Fitting a Helical Minibinder to RbfA

A protein surface that mixes aromatic rings, aliphatic side chains and polar groups poses a double problem: a binder must cover the greasy parts while leaving the polar ones access to water or to a hydrogen-bonding partner. The site considered here is such a surface, formed mostly by helices of the 30S ribosome-binding factor RbfA from Buchnera aphidicola. All the structures and binding effects that follow are inferred by computation, and none has been measured.

The target sequence is: MDDKVYKNFHRLQRISEEIKKAIACIIQKYINDPRINRFSTISDIILSKDYTYAKVFISCHKKNHSFTIFSLKILNNASNYIRFLLSKRLNLRVVPKIKFFYDSSFIDGEKISNLLKCSKK

The starting design, a minibinder of 83 residues, is: SNLRPMREMLAFARENLELARTKGGSEDLIRWFEDLVREAEETVRRAEERGERAMERPMMRALQKILRAVYHHFGELAALESQ

Computed backbone of the complex, before any changes:
């Protein structure tokens, strides 16, 4: 692996982890009701190479898809608020735009199978 | 600027109030969101008149109140949304 590519990968990963931790704290402190914190957790973050946008993947363990979808809707409606709070918490030269996505890693197989059945028709 | 996030969240609060009114939300939910929307609308109006910097703390407080209200009523709102 090229040393320059390897070095840039490590920096991107380090900044991604800092942003992930900060967003998790912001969600818990300013957005989630403490009684329902467990409905939305950050499973992963993908930061663009130019650091201008971040995809934040959310998973929910206890509730059906309607709760997961609604929690995602709340977070995306608050994304600019979260970005503003992120700028206050971290000393980043560029604060990424944030978009939240449902992490369906354990459910994707069933959903993909259903979609394939529909699209084949 | 806090005005864009505030306007977006106010629109979201109005959307949930309309959802509750049209799909049979509880009276407590409806009244809570009516008061919340009224307060947030006034805060936005004052911010437009007096400037965002003067109204930063009130806007952030109102924004947080909207988010906490949505999460407080999470189960009911999520159920209404899925109908």

The binder meets RbfA with helices 1 and 3. Each trial makes a substitution in the best design so far, called the template, and is ranked against it. At first the template is the starting design.

Trial 1 makes Phe12Trp in helix 1, where the phenylalanine lies against target Lys73, Ile74 and Asn77. The variant ranks lower and is set aside. It cannot be placed reliably on the target, so its contacts are unknown, but the larger indole may not fit a space that accepts a phenyl ring.

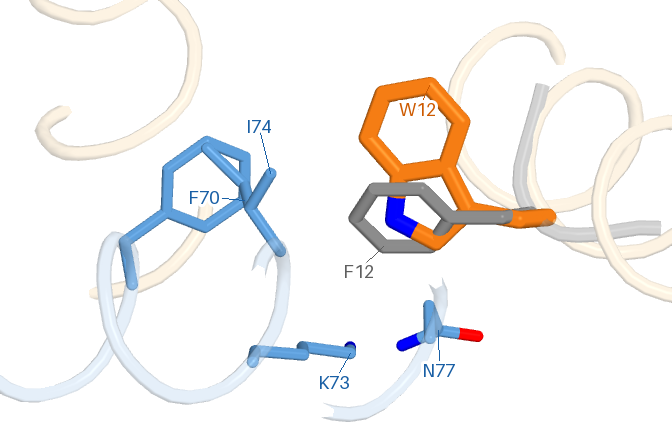
Phe12Trp is overlaid on the template's pose, with the old side chain in gray, the new one in orange and target Phe70, Lys73, Ile74 and Asn77 in blue. In every panel, a dashed line is a polar contact in that particular model; the text goes by what most predictions agree on, which may be fewer bonds.

In trial 2, Glu8Ala replaces a helix 1 glutamate that hydrogen bonds to target Asn80. This design ranks lower, and its position on RbfA is uncertain. A methyl side chain cannot make that bond, which suggests that the polar link helps to hold helix 1 in place.

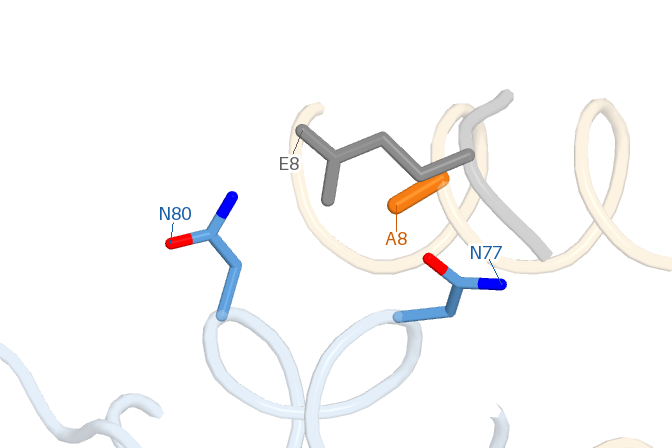
Glu8Ala is shown beside target Asn77 and Asn80.

Trial 3 tests Ser82Tyr near the end of helix 3, where the serine only grazes target Ser66. The result ranks lower, with no dependable model of the complex. So faint an original contact does little to explain the outcome.

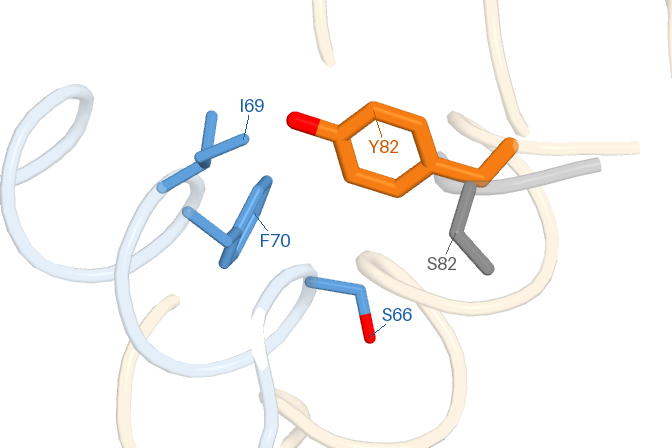
Ser82Tyr appears with target Ser66, Ile69 and Phe70.

Met9Arg, in trial 4, changes a helix 1 residue that rests on target Ala78. It ranks below the template, and no clear binding arrangement emerges. A plausible cause is the cost of drawing a charged group out of water and toward a nonpolar patch.

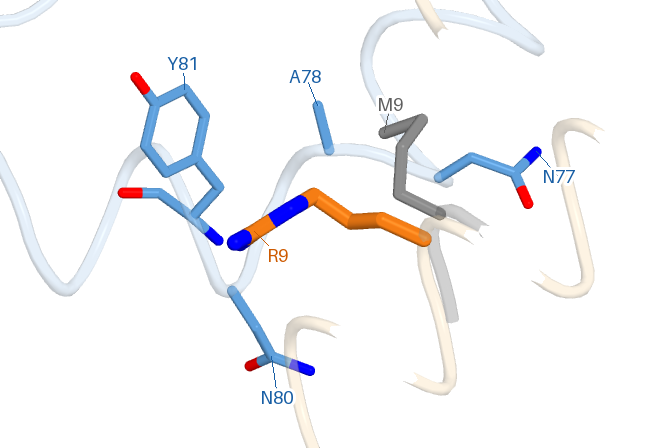
Met9Arg is superimposed on the template's pose near target Asn77, Ala78, Asn80 and Tyr81.

Trial 5 introduces Phe12Asn, removing the ring that covers target Lys73, Ile74 and Asn77. The asparagine variant ranks lower and has no trustworthy placement. A short polar amide is probably a poor cover for the isoleucine and the hydrocarbon stem of the lysine.

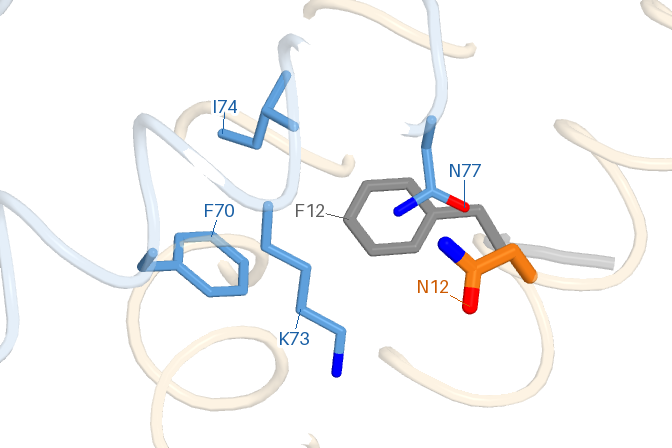
Phe12Asn is laid over the template's pose with target Phe70, Lys73, Ile74 and Asn77.

In trial 6 the substitution is Glu56Trp, at a helix 3 position that just brushes target Phe84. The design ranks lower. Its contacts cannot be assigned and the cause is unclear, but an aromatic neighbor on the target is evidently no guarantee that an added ring will help.

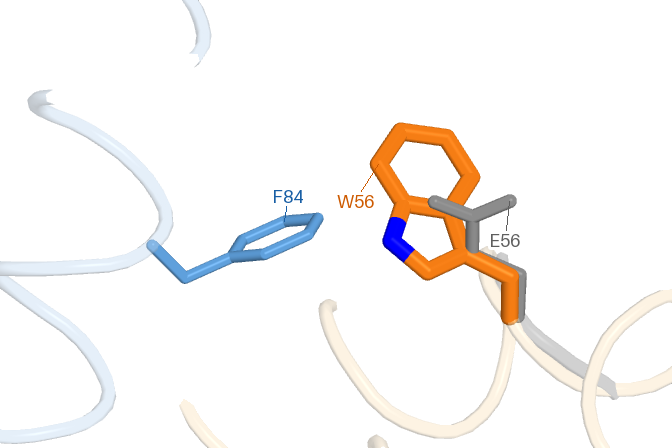
Glu56Trp is overlaid on the template's pose next to target Phe84.

Trial 7, Ala78Ser, adds a hydroxyl to the binder's own Ala78, which sits in helix 3 against target Phe67 and Phe70. The serine version ranks lower, and its docking is unresolved. The likely difficulty is that a hydroxyl among phenyl rings gives up water without finding a good partner.

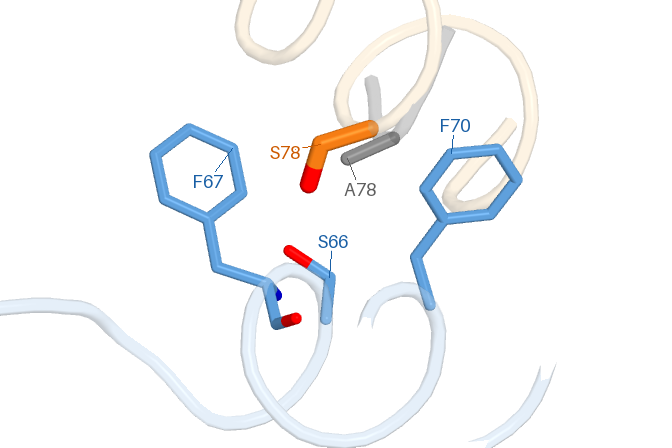
Ala78Ser is set on the template's pose with target Ser66, Phe67 and Phe70.

Trial 8 makes Met9Gln, exchanging the methionine on target Ala78 for a neutral side chain of similar length. It ranks lower, without a well-defined complex. Taken with the arginine result, this suggests that the position needs nonpolar character as well as reach.

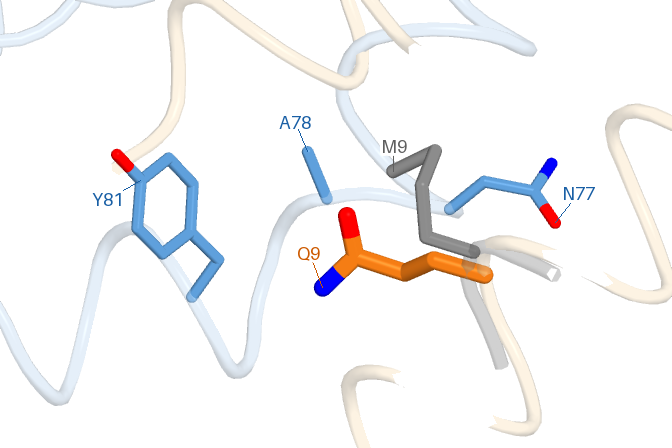
Met9Gln is superimposed on the template's pose beside target Asn77, Ala78 and Tyr81.

In trial 9, Leu63Lys alters a helix 3 leucine that leans on target Tyr81. The ranking is lower, and the model leaves the binder's location in doubt. Lysine has a hydrocarbon stem, but its charged tip may be hard to accommodate where leucine meets the ring.

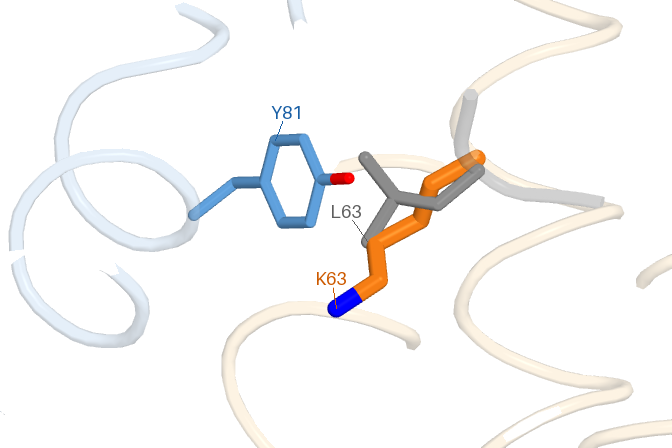
Leu63Lys is shown with target Tyr81.

Asn16Ser, in trial 10, shortens a helix 1 side chain in marginal contact with target Phe70. This variant ranks lower and yields no reliable bound structure. The contacts offer no clear reason.

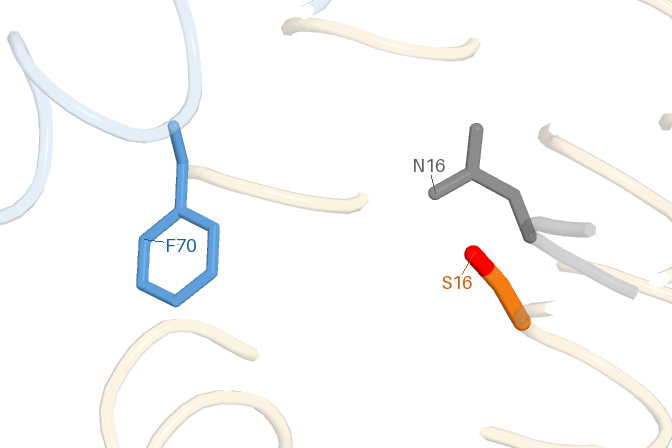
Asn16Ser appears beside target Phe70.

Trial 11 tests Phe12Met, putting a flexible nonpolar chain in place of the ring on target Lys73, Ile74 and Asn77. Methionine ranks lower, with an uncertain mode of binding. Since tryptophan and asparagine also lose to phenylalanine, the position seems to depend on the size and flat shape of the phenyl ring.

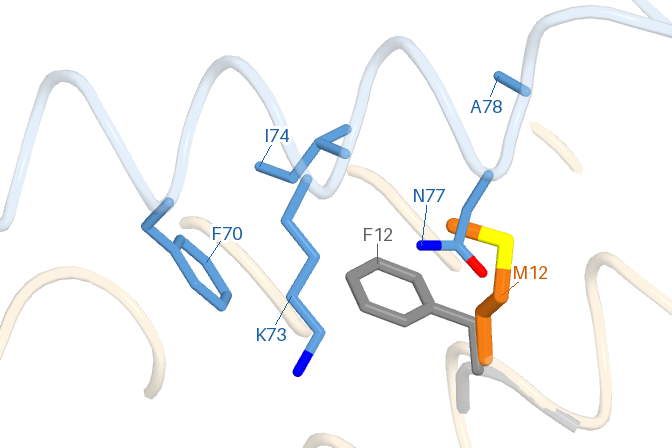
Phe12Met is laid over the template's pose among target Phe70, Lys73, Ile74, Asn77 and Ala78.

Trial 12 makes Leu63Met, at the leucine that touches target Tyr81. The variant ranks far higher and replaces the starting design as the template. Met63 keeps the contact with Tyr81, and binder Met9 now reaches that ring too. An unbranched side chain may let both helices settle more closely around the tyrosine. Lysine is also unbranched, so the benefit apparently requires an uncharged, nonpolar chain.

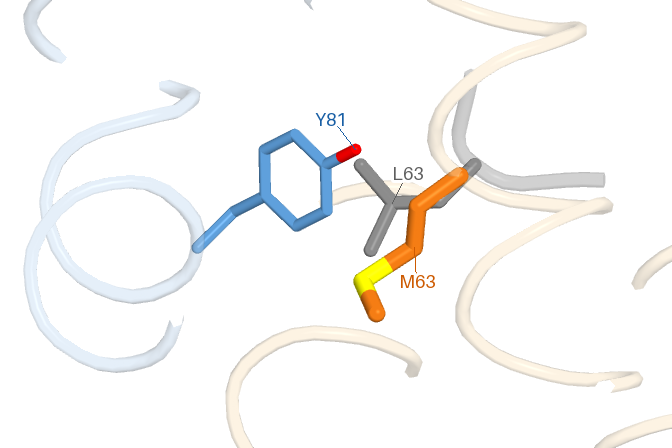
Leu63Met is drawn next to target Tyr81.

Trial 13 applies Met9Gln to this new template, in which the methionine touches both target Ala78 and Tyr81. It ranks far lower, and the binder can no longer be positioned with confidence. The change at position 63 does not appear to relax the need for a nonpolar residue here.

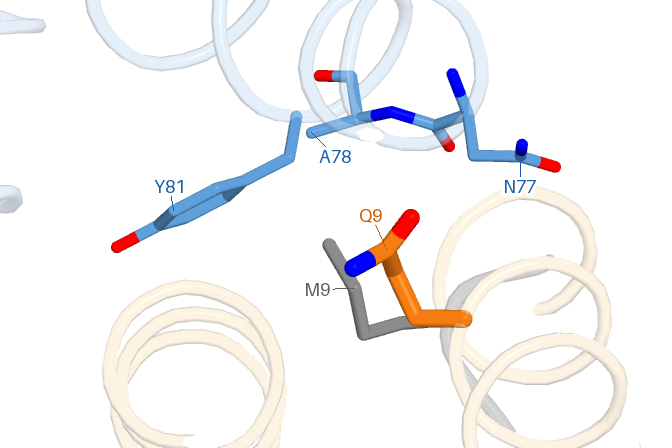
Met9Gln is shown with target Asn77, Ala78 and Tyr81.

In trial 14, Met9Gly removes that same side chain from target Ala78 and Tyr81 altogether. The glycine variant ranks far lower and lacks a credible bound arrangement. It probably leaves a gap in the nonpolar packing, and its flexible backbone may also loosen helix 1.

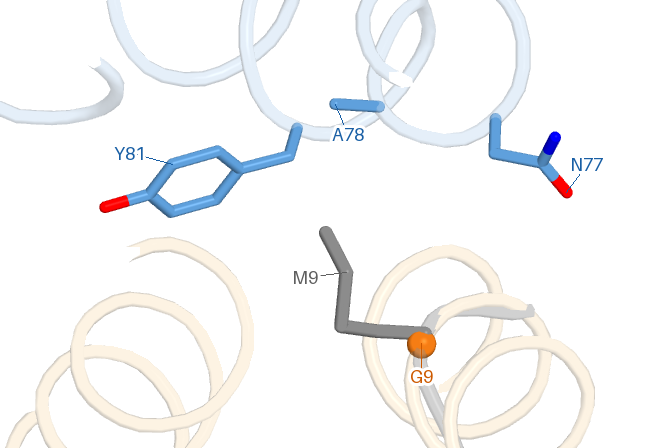
Met9Gly is overlaid on the template's pose near target Asn77, Ala78 and Tyr81.

Trial 15 introduces Gln64Asp in helix 3, where the template's glutamine only skims target Lys29, Tyr30 and Tyr81. This design ranks far higher, and Asp64 is carried forward with Met63. The aspartate lies against Tyr30 and hydrogen bonds to it. Binder Leu67, Arg68 and Tyr71 also gain contact with Tyr30, while Met9 loses its contact with target Tyr81. A carboxylate is a good acceptor for a tyrosine hydroxyl, and the shorter side chain may draw this stretch of helix toward the target.

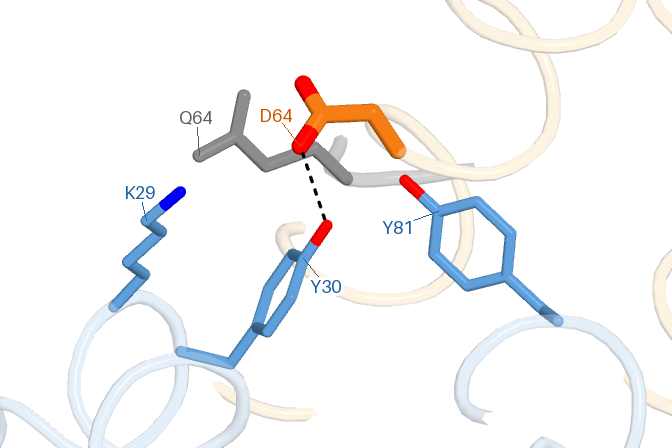
Gln64Asp appears with target Lys29, Tyr30 and Tyr81.

Trial 16 makes Asn2Leu at the beginning of helix 1. The asparagine touches target Phe84 in the starting design but has no consistent partner in the current template. Leucine ranks higher and joins the template. It nestles against target Tyr81 and Phe84, whose rings probably suit a hydrocarbon better than an amide. Tyr81 also gains hydrogen bonds with binder Asp64 and the backbone of binder Met60, along with packing from Asp64, so part of the benefit may be indirect.

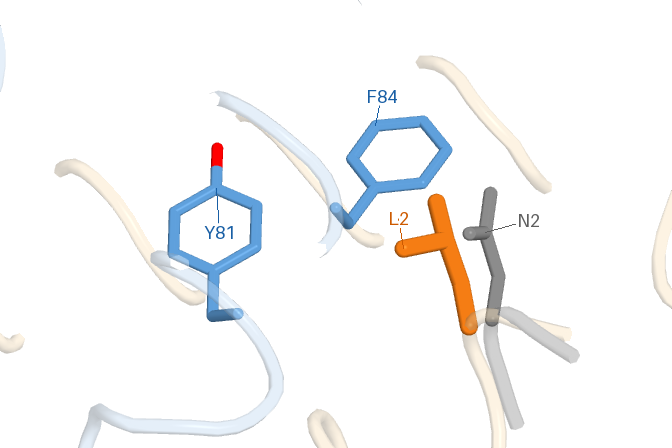
Asn2Leu is shown beside target Tyr81 and Phe84.

In trial 17, Gly75Tyr places a large ring in helix 3 where glycine scarcely reaches target Phe67. The variant ranks about level with the template and is not adopted. The tyrosine lies against target Ile36 and Phe67, and binder Arg68 gains a hydrogen bond to the backbone of target Lys29. The contacts do not reveal why these additions bring no net advantage.

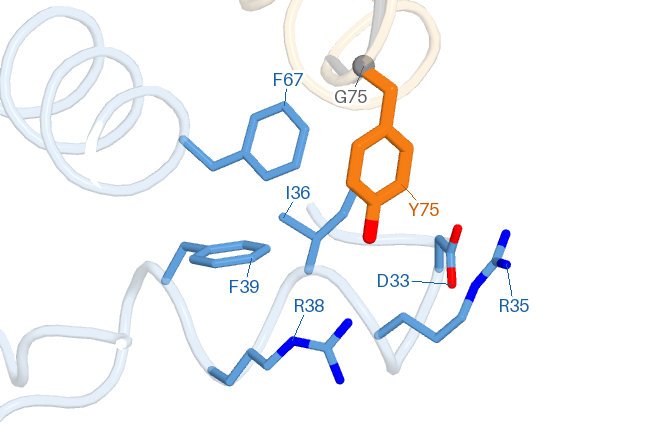
Gly75Tyr is drawn with target Asp33, Arg35, Ile36, Arg38, Phe39 and Phe67.

Trial 18, Arg68Asp, reverses the charge of a helix 3 residue that now has only a glancing contact with target Tyr30. It ranks lower, so the arginine stays. Asp68 finds no lasting partner on the target, and binder Asp64 loses its packing against Tyr30, although binder Glu56 comes to rest on target Phe84. Repulsion between aspartates one helical turn apart may disturb the fit around Tyr30.

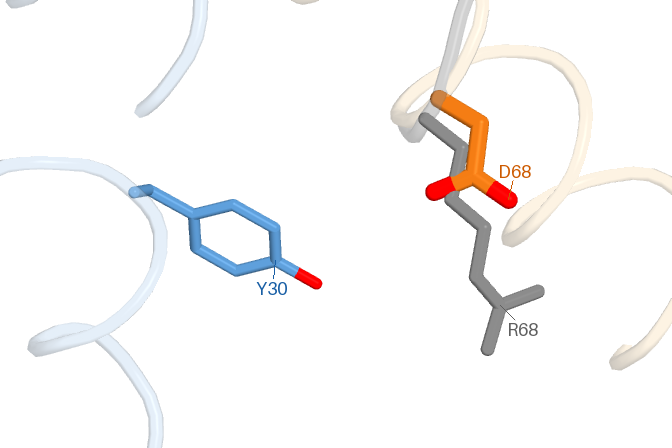
Arg68Asp is shown next to target Tyr30.

The best design overall is Asn2Leu/Leu63Met/Gln64Asp, which ranks far higher than the starting design and has a confidently predicted interface. Its sequence is: SLLRPMREMLAFARENLELARTKGGSEDLIRWFEDLVREAEETVRRAEERGERAMERPMMRAMDKILRAVYHHFGELAALESQ

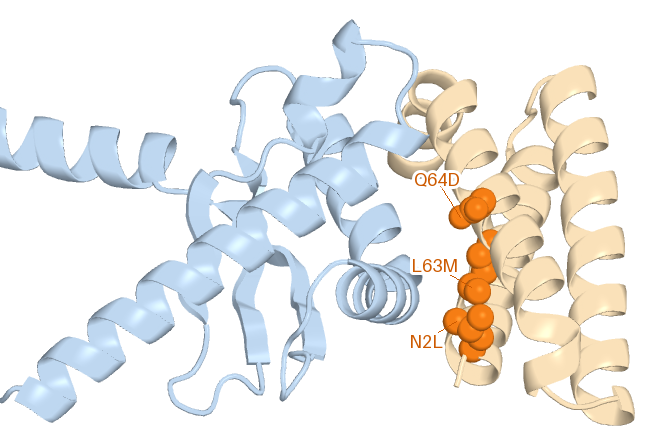
The whole final complex is shown with the target in pale blue, the binder in pale orange and the side chains of Asn2Leu/Leu63Met/Gln64Asp as orange spheres.

The predictions favor a binder that surrounds the aromatic residues of RbfA with well-fitted nonpolar side chains. Around target Tyr81 and Phe84 these are binder Leu2, Pro5, Met60, Met63 and Leu67, with methionine preferred to leucine at position 63. Binder Met9 covers target Ala78, and Phe12 supplies a ring of suitable size beside target Ile74. Farther along helix 3, binder Val70, Tyr71, Phe74, Leu77 and Ala78 cover the patch that includes target Ile31, Ile36, Phe67, Phe70 and Ile74, although of that group only the alanine is tested by substitution.

The favored polar contacts come mainly from acidic side chains: a short aspartate at binder position 64 for target Tyr30 and Tyr81, and Glu8 for target Asn80. Binder Glu15 and Glu81 add modelled but untested salt bridges to target Lys73. The predictions disfavor polar or charged replacements at binder positions 9, 12, 63 and 78, glycine at 9, a bulkier or more flexible residue at 12, and aspartate at 68. They also favor keeping Asn16, and they give no reward for adding large rings at positions 56, 75 or 82.